Student: The target is a DUF2007 domain-containing protein from Saprospirales: MEMETIFISVSELKVMTAMHLLKEAGITAHHINKMDSAHANIFGEIQIIVHKEDEDKARVILQEAEII

The starting nanobody, numbered sequentially along its chain, is: QVQLVESGGGSVQAGGSLRLSCAASGSTFIFDIMGWYRQAPGKQRELVAAIEALGDTKYADFVKGRFTISRDNAKNTVYLQMNSLKPEDTAVYYCKAAYISYGRGLRVYNYWGQGTQVTVSS

This is the structural model for those sequences.
């Protein structure tokens, strides 16, 4: 099952707000610090990932909430 | 096309202050995230501070309140005020800016400056 990144932020508050909105809409979402090299964990930005089949719905939700 | 140019580096004695600036040119958009990274010889590049377009900030733990990041969106410029400098802060400091495109598929466009040397002597 393929996961897609739909939101990136350094703000824990924005990440948790987005996670709440997606959860209320019944979308399975996770937040992670993506590791692509030794430098990725140092960046500290947080990514929200969802299943690929939920990507479009998740994007609409975040757009309507003005998160993105 | 997009260029990030750092300035404000140099040599200072421990306890001193420096202010780094990074001006972006060649873009028609406001970056979603701007920040500062540093790399000392023989070490990995590490985040110092980041700031989002609306002002939310993140600092590395080693900053401990000594540095303040800010930005001026009208000038497309990010700053790092560095106070109470220690020899351990000696490094090349790099500006990074990220533009995030939310459309069909999220895309991140990252831009790096070429770095400015900060040297803190005892």
């Amino acid at each position: 099952m393929e996961m897609e990144t739909i939101f990136i932020s350094v703000s824990e508050l924005k990440v948790m707000t987005a996670m709440h909105l997606l959860k209320e809409a019944g979308i399975t979402a996770h937040h992670i610090n993506k590791m692509d090299s030794a430098h990725a964990n140092i960046f500290g930005e947080i990514q929200i990932i969802v299943h690929k089949e939920d990507e479009d719905k998740a994007r609409v939700i975040l757009q309507e909430a003005e998160i993105i | 096309q997009v260029q990030l140019v750092e300035s404000g580096g140099g040599s200072v004695q421990a306890g001193g202050s420096l202010r780094l600036s990074c001006a972006a040119s060649g873009s028609t958009f406001i970056f979603d995230i701007m920040g500062w990274y540093r790399q000392a010889p023989g070490k990995q590049r590490e985040l110092v501070a980041a700031i989002e377009a609306l002002g939310d900030t993140k600092y590395a733990d080693f900053v401990k309140g000594r540095f303040t990041i800010s930005r001026d969106n009208a000038k497309n410029t990010v700053y790092l005020q560095m106070n109470s400098l220690k020899p351990e802060d000696t490094a090349v400091y790099y500006c990074k800016a990220a533009y995030i495109s939310y459309g069909r598929g999220l895309r991140v466009y990252n831009y790096w400056g070429q770095g400015t040397q900060v040297t803190v002597s005892s």

All structures and binding effects discussed here are computed predictions, not laboratory measurements.

The first step is Y102F/L106I, in the binder's CDR3. Y102 rests against target I68, and L106 lies along the target strand from T5 to I8. What happens?

Tutor: The pair is computed to be unfavorable, so the starting design remains the baseline. Neither new side chain can be placed reliably. Removing a hydroxyl and moving a branch look conservative, but their effects cannot be separated here.

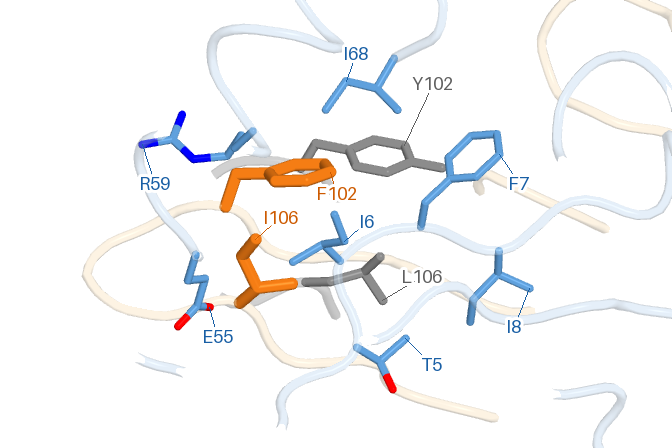
Y102F/L106I near target T5 to I8 and I68, with old side chains gray, new ones orange and target residues blue. Each close-up shows one of several predicted models, with close polar atoms joined by dashes; some don't hold up in repeat predictions, and the text doesn't count them.

Student: What about D56N in CDR2? Binder D56 hydrogen-bonds to target S11 and forms a salt bridge with target K14.

Tutor: That substitution is computed to be unfavorable, and the pose is uncertain. Asparagine keeps the length but drops the charge, and a short, neutral side chain may have little to offer K14.

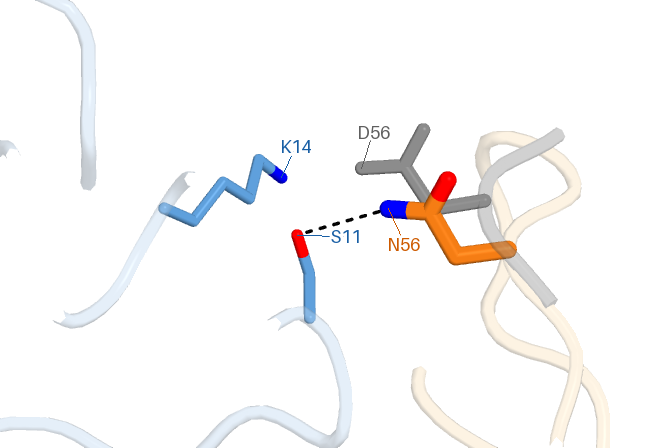
D56N beside target S11 and K14.

Student: Next is I100Q/Y102E. Binder I100 touches target I8, and Y102 touches target I68.

Tutor: Together they are computed to be unfavorable. No dependable pose emerges, though polar replacements plausibly make poor partners for two hydrophobic isoleucines.

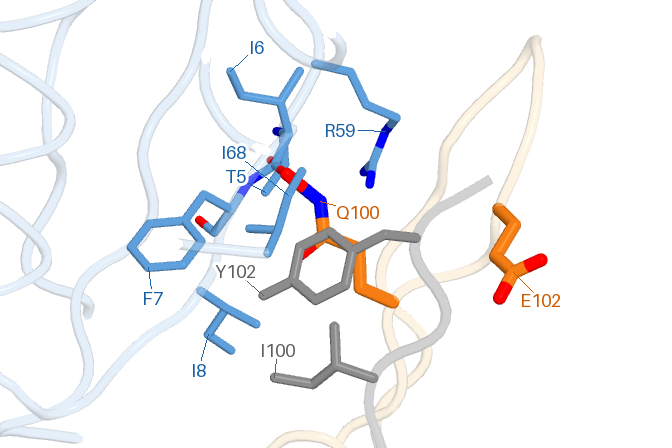
I100Q/Y102E near target F7, I8 and I68.

Student: And Y102M alone, replacing the ring against target I68 with a flexible hydrophobic chain?

Tutor: It too is computed to be unfavorable. The methionine's contacts are unresolved, but this isolated substitution suggests that hydrophobicity alone cannot stand in for tyrosine's shape and chemistry.

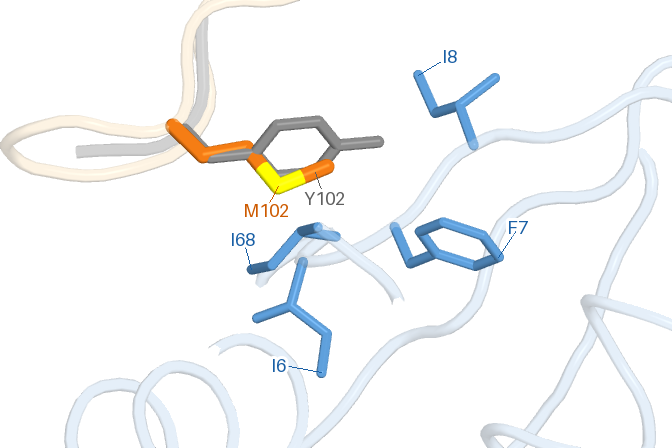
Y102M overlaid on the baseline pose, near target F7 and I68.

Student: E52D/Y102E changes that tyrosine and shortens binder E52. The glutamate hydrogen-bonds to target S9 and the V10 backbone, and pairs with the charge of target K14.

Tutor: The combination is computed to be unfavorable, with no trustworthy geometry. Aspartate may be too short to reach all those partners, although Y102E could also account for the result.

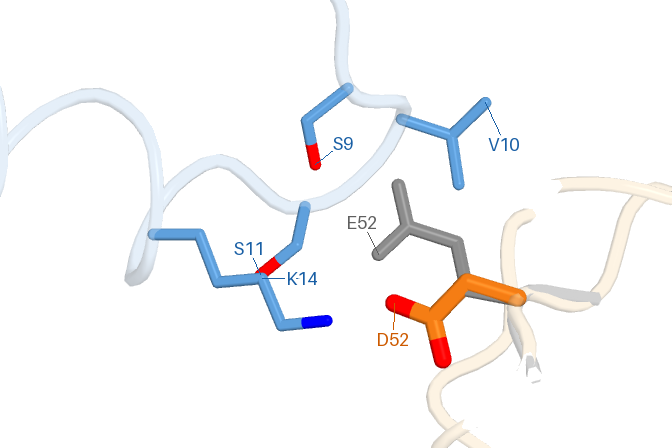
E52D overlaid on the baseline pose, beside target S9, V10 and K14.

Student: How does E52Q/D56N/K58Y fare? Both binder acids pair with target K14, while binder K58 lies against target V10 and G44.

Tutor: This step is computed to be unfavorable, and the binder's placement is unclear. Neutralizing both acids removes K14's salt-bridge partners, a plausible cost that cannot be separated from adding a ring at 58.

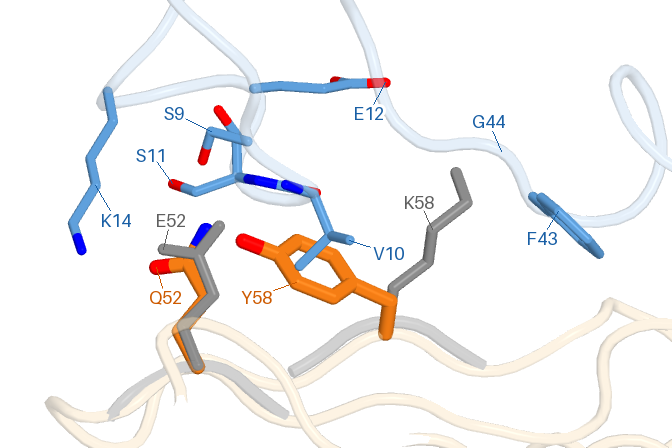
E52Q/K58Y overlaid on the baseline pose, near target V10, K14 and G44.

Student: G103N adds a side chain in CDR3, where the glycine's backbone hydrogen-bonds to target R59. Does that matter?

Tutor: It is computed to be roughly neutral, and the baseline stays. N103 makes no lasting contact with the target, which suggests that this backbone bond contributes little in the starting design.

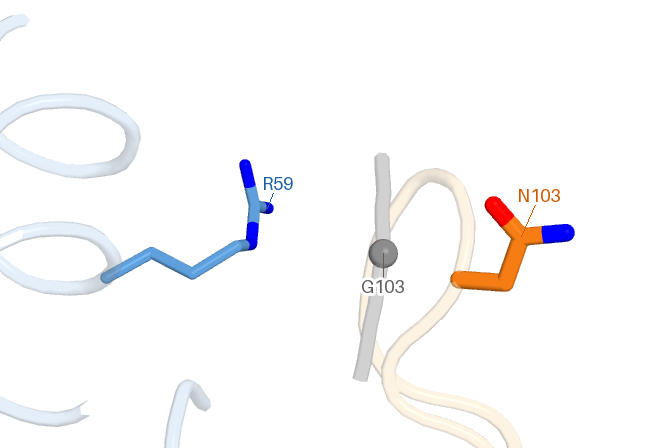
G103N beside target R59.

Student: Then comes K96V, at the base of CDR3, where the lysine leans on target F43.

Tutor: K96V is computed to be favorable and joins the baseline. Valine still touches F43. Binder K58 gains hydrogen bonds to the backbone of target F43 and G44, and binder N110 meets target I42. Some packing is lost: binder Y37, K58 and Y102 against target F43, G44 and I68, respectively. A compact hydrophobic side chain probably suits the phenyl ring better than lysine, whose charge is costly to shield from water.

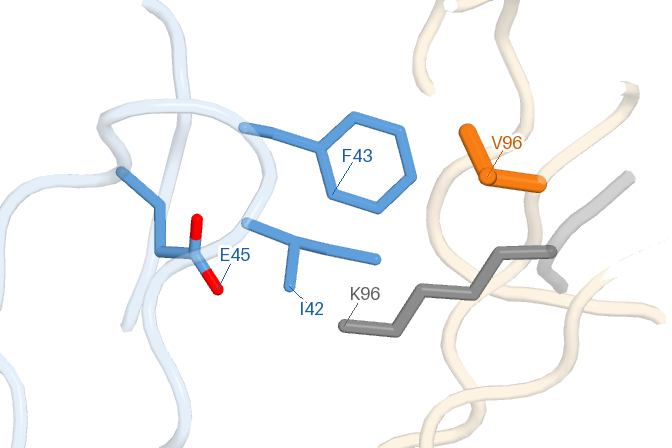
K96V near target I42, F43 and E45.

Student: What follows from K58W? Binder K58 now has those backbone bonds and also touches target V10.

Tutor: The change is computed to be strongly unfavorable, leaving no reliable pose. A bulky, rigid indole probably cannot reach the backbone of the target loop as a slender lysine does.

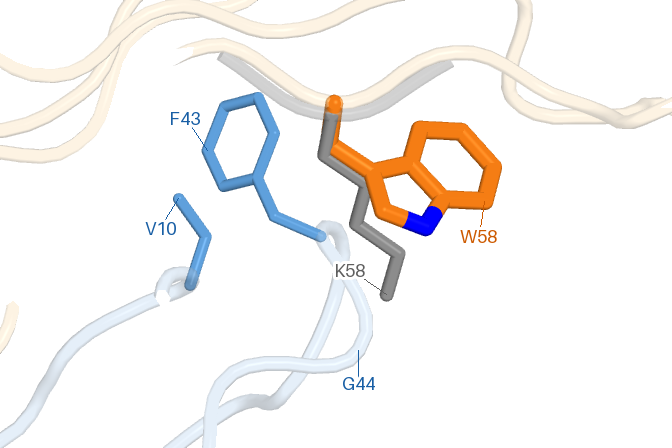
K58W overlaid on the baseline pose, beside target V10, F43 and G44.

Student: Consider A50Q/D56S/L106F. Binder A50 touches target F43, and binder D56 engages target S11 and K14. Binder L106 covers target T5, I6 and I8, with a backbone hydrogen bond to target H39.

Tutor: This set is computed to be strongly unfavorable, and its contacts cannot be assigned. Glutamine may crowd F43, serine may fall short of K14, or phenylalanine may fit the strand poorly.

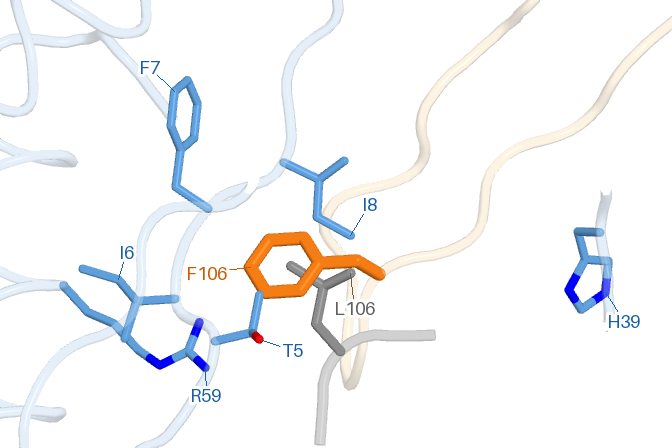
L106F near target T5 to I8 and H39.

Student: How about I33V/G103E/L106G? I33 in CDR1 sits against target V10 and F43, G103 grazes target R59, and L106 has the contacts just described.

Tutor: The trio is computed to be unfavorable. V33 keeps F43 but trades V10 for target I8, E103 finds no steady partner, and G106 only brushes target E4 and T5. Binder D32 gains contact with I8, and binder E52 and Y102 gain hydrogen bonds to the target backbone at S11 and I6. Those gains may not make up for the lost leucine packing.

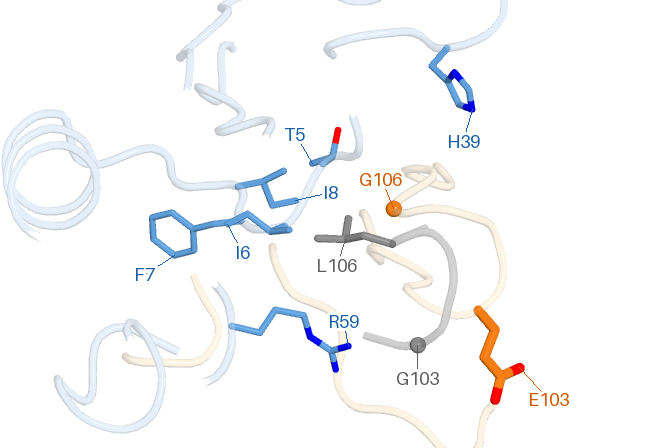
G103E/L106G near target T5, I6, I8 and R59.

Student: Next is D56Q/G105P. Binder D56 still has its hydrogen bond to target S11 and salt bridge to K14, while G105 skims target E4.

Tutor: This pair is computed to be strongly favorable, and both enter the baseline. Q56 lies against S11 and K14 without either polar interaction, and P105 still only skims E4. Elsewhere, binder Y102 regains target I68 and bonds through its backbone to target R59, while binder R104 meets target E55. Glutamine's length may let packing replace the charge pair, and proline may stiffen CDR3 in a useful shape. Neither can be credited alone.

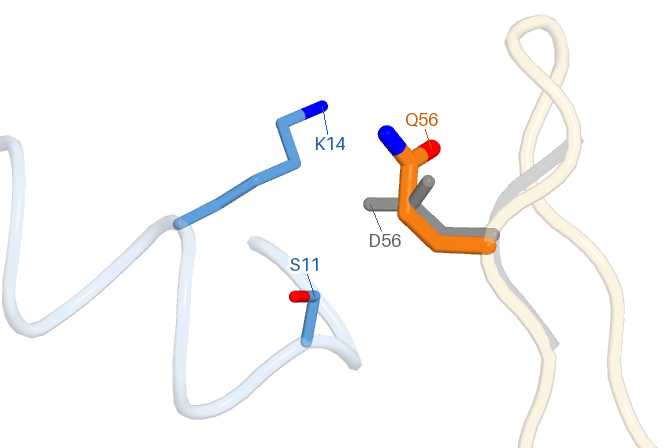
D56Q beside target S11 and K14.

Student: What does I33M/G103Q/R107Y do? Binder I33 contacts target V10 and F43, the G103 backbone bonds to target R59, and R107 just reaches target A38.

Tutor: It is computed to be unfavorable. M33 keeps both partners and adds target E45, Q103 keeps the backbone bond, and Y107 has no consistent contact. These contacts do not explain the decline.

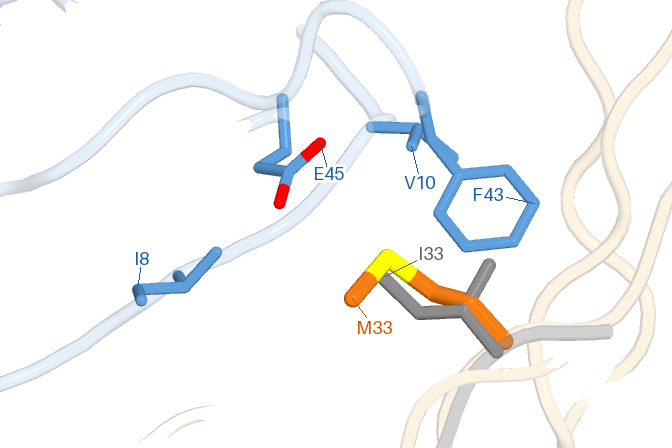
I33M near target V10, F43 and E45.

Student: And F31L/A50P/L54F? Binder A50 touches target F43, while F31 and L54 have no stable contact with the target.

Tutor: The step is computed to be favorable, so all three carry forward. P50 touches target V10 as well as F43, while L31 and F54 still lack steady partners. Binder Y102 adds target F7, and binder K58 loses V10 and its bond to the F43 backbone. Proline's small nonpolar ring may fill the space between V10 and F43, but the other substitutions could contribute indirectly.

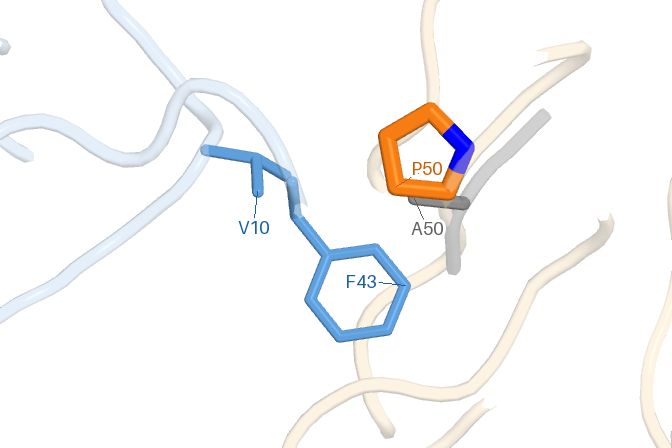
A50P beside target V10 and F43.

Student: Now I33P/V96P/N110R. Binder I33 meets target V10 and F43, V96 also meets F43, and N110 rests on target I42.

Tutor: These are computed to be strongly unfavorable together, with no credible placement. Prolines here might disrupt the strands supporting CDR1 and CDR3, and arginine would bring charge beside the hydrophobic I42.

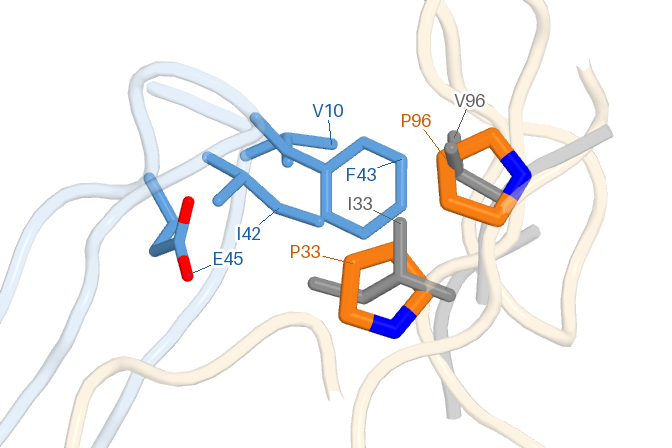
I33P/V96P overlaid on the baseline pose, near target V10, I42 and F43.

Student: What about K58Y/L106P/N110Y? Binder K58 bonds to the target G44 backbone, L106 covers target T5, I6 and I8, and N110 touches target I42.

Tutor: That combination is also computed to be strongly unfavorable. The pose is too uncertain to read, but losing lysine's backbone bond and leucine's reach would fit the earlier results at those positions.

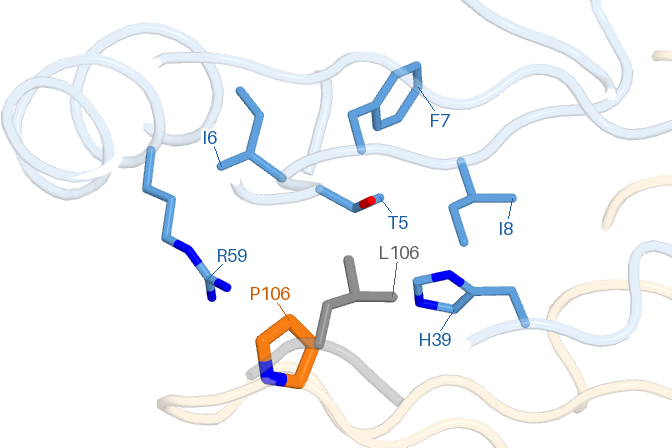
L106P overlaid on the baseline pose, along target T5 to I8.

Student: Then Y102P/L106G/V108M. Binder Y102 touches target F7 and I68 and bonds through its backbone to R59. L106 lies on the target strand, and V108 grazes target I8 and H39.

Tutor: The result is computed to be strongly unfavorable. P102 merely brushes R59, G106 makes only a backbone bond to target E4, and M108 has glancing contacts. Binder D32 and I33 gain target I8, and I33 trades target V10 for E45. Binder Q56 loses target K14, and G103 loses its bond to R59. Removing two large CDR3 side chains probably loosens the predicted hold on the strand and shifts the interface.

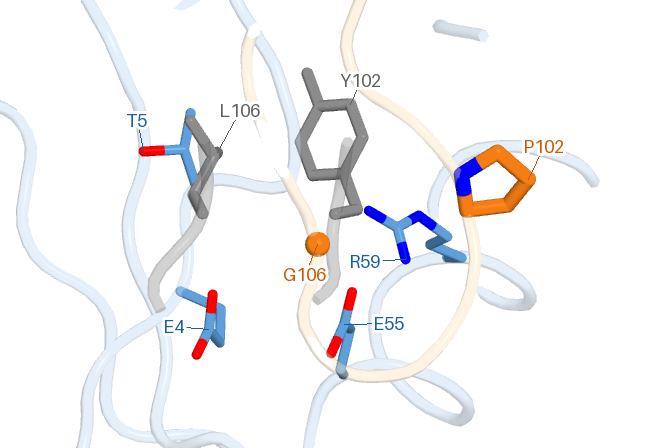
Y102P/L106G near target E4, T5, E55 and R59, with the baseline binder overlaid on the new pose.

Student: Which design comes out best overall?

Tutor: The one carrying F31L/A50P/L54F/D56Q/K96V/G105P, a set computed to be strongly favorable relative to the start, with a confidently predicted interface: QVQLVESGGGSVQAGGSLRLSCAASGSTFILDIMGWYRQAPGKQRELVAPIEAFGQTKYADFVKGRFTISRDNAKNTVYLQMNSLKPEDTAVYYCVAAYISYGRPLRVYNYWGQGTQVTVSS

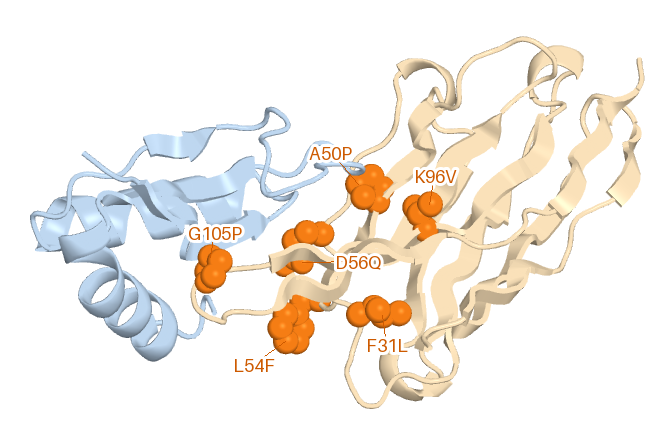
The final complex, with the target pale blue, the binder pale orange and side chains that differ from the start as orange spheres.

Student: So what does this target want from a binder?

Tutor: The predictions favor a nonpolar pocket around target F43, built from binder I33, L47, P50, V96 and A98, with Y37, N110 and W112 against neighboring target I42. Valine in place of lysine at 96 is the only gain traced to a single substitution.

In CDR2, they favor glutamate at 52 to reach target S9, V10 and K14, and lysine at 58 for the target G44 backbone. Binder position 56 need not be charged: glutamine is favored there, at least alongside P105.

Along the target strand from T5 to I8, they favor hydrophobic I100 and L106 and the aromatic Y102, which also covers target I68. Binder R104 adds salt bridges to the target's E55 and D56, despite the nearby positive charge of target R59.

The predictions argue against asparagine at binder position 56, a bulky ring at 58 and methionine at 102. Other replacements of Y102, and changes to I33, E52, I100, L106 or N110, also look best avoided, though that evidence comes only from combined substitutions.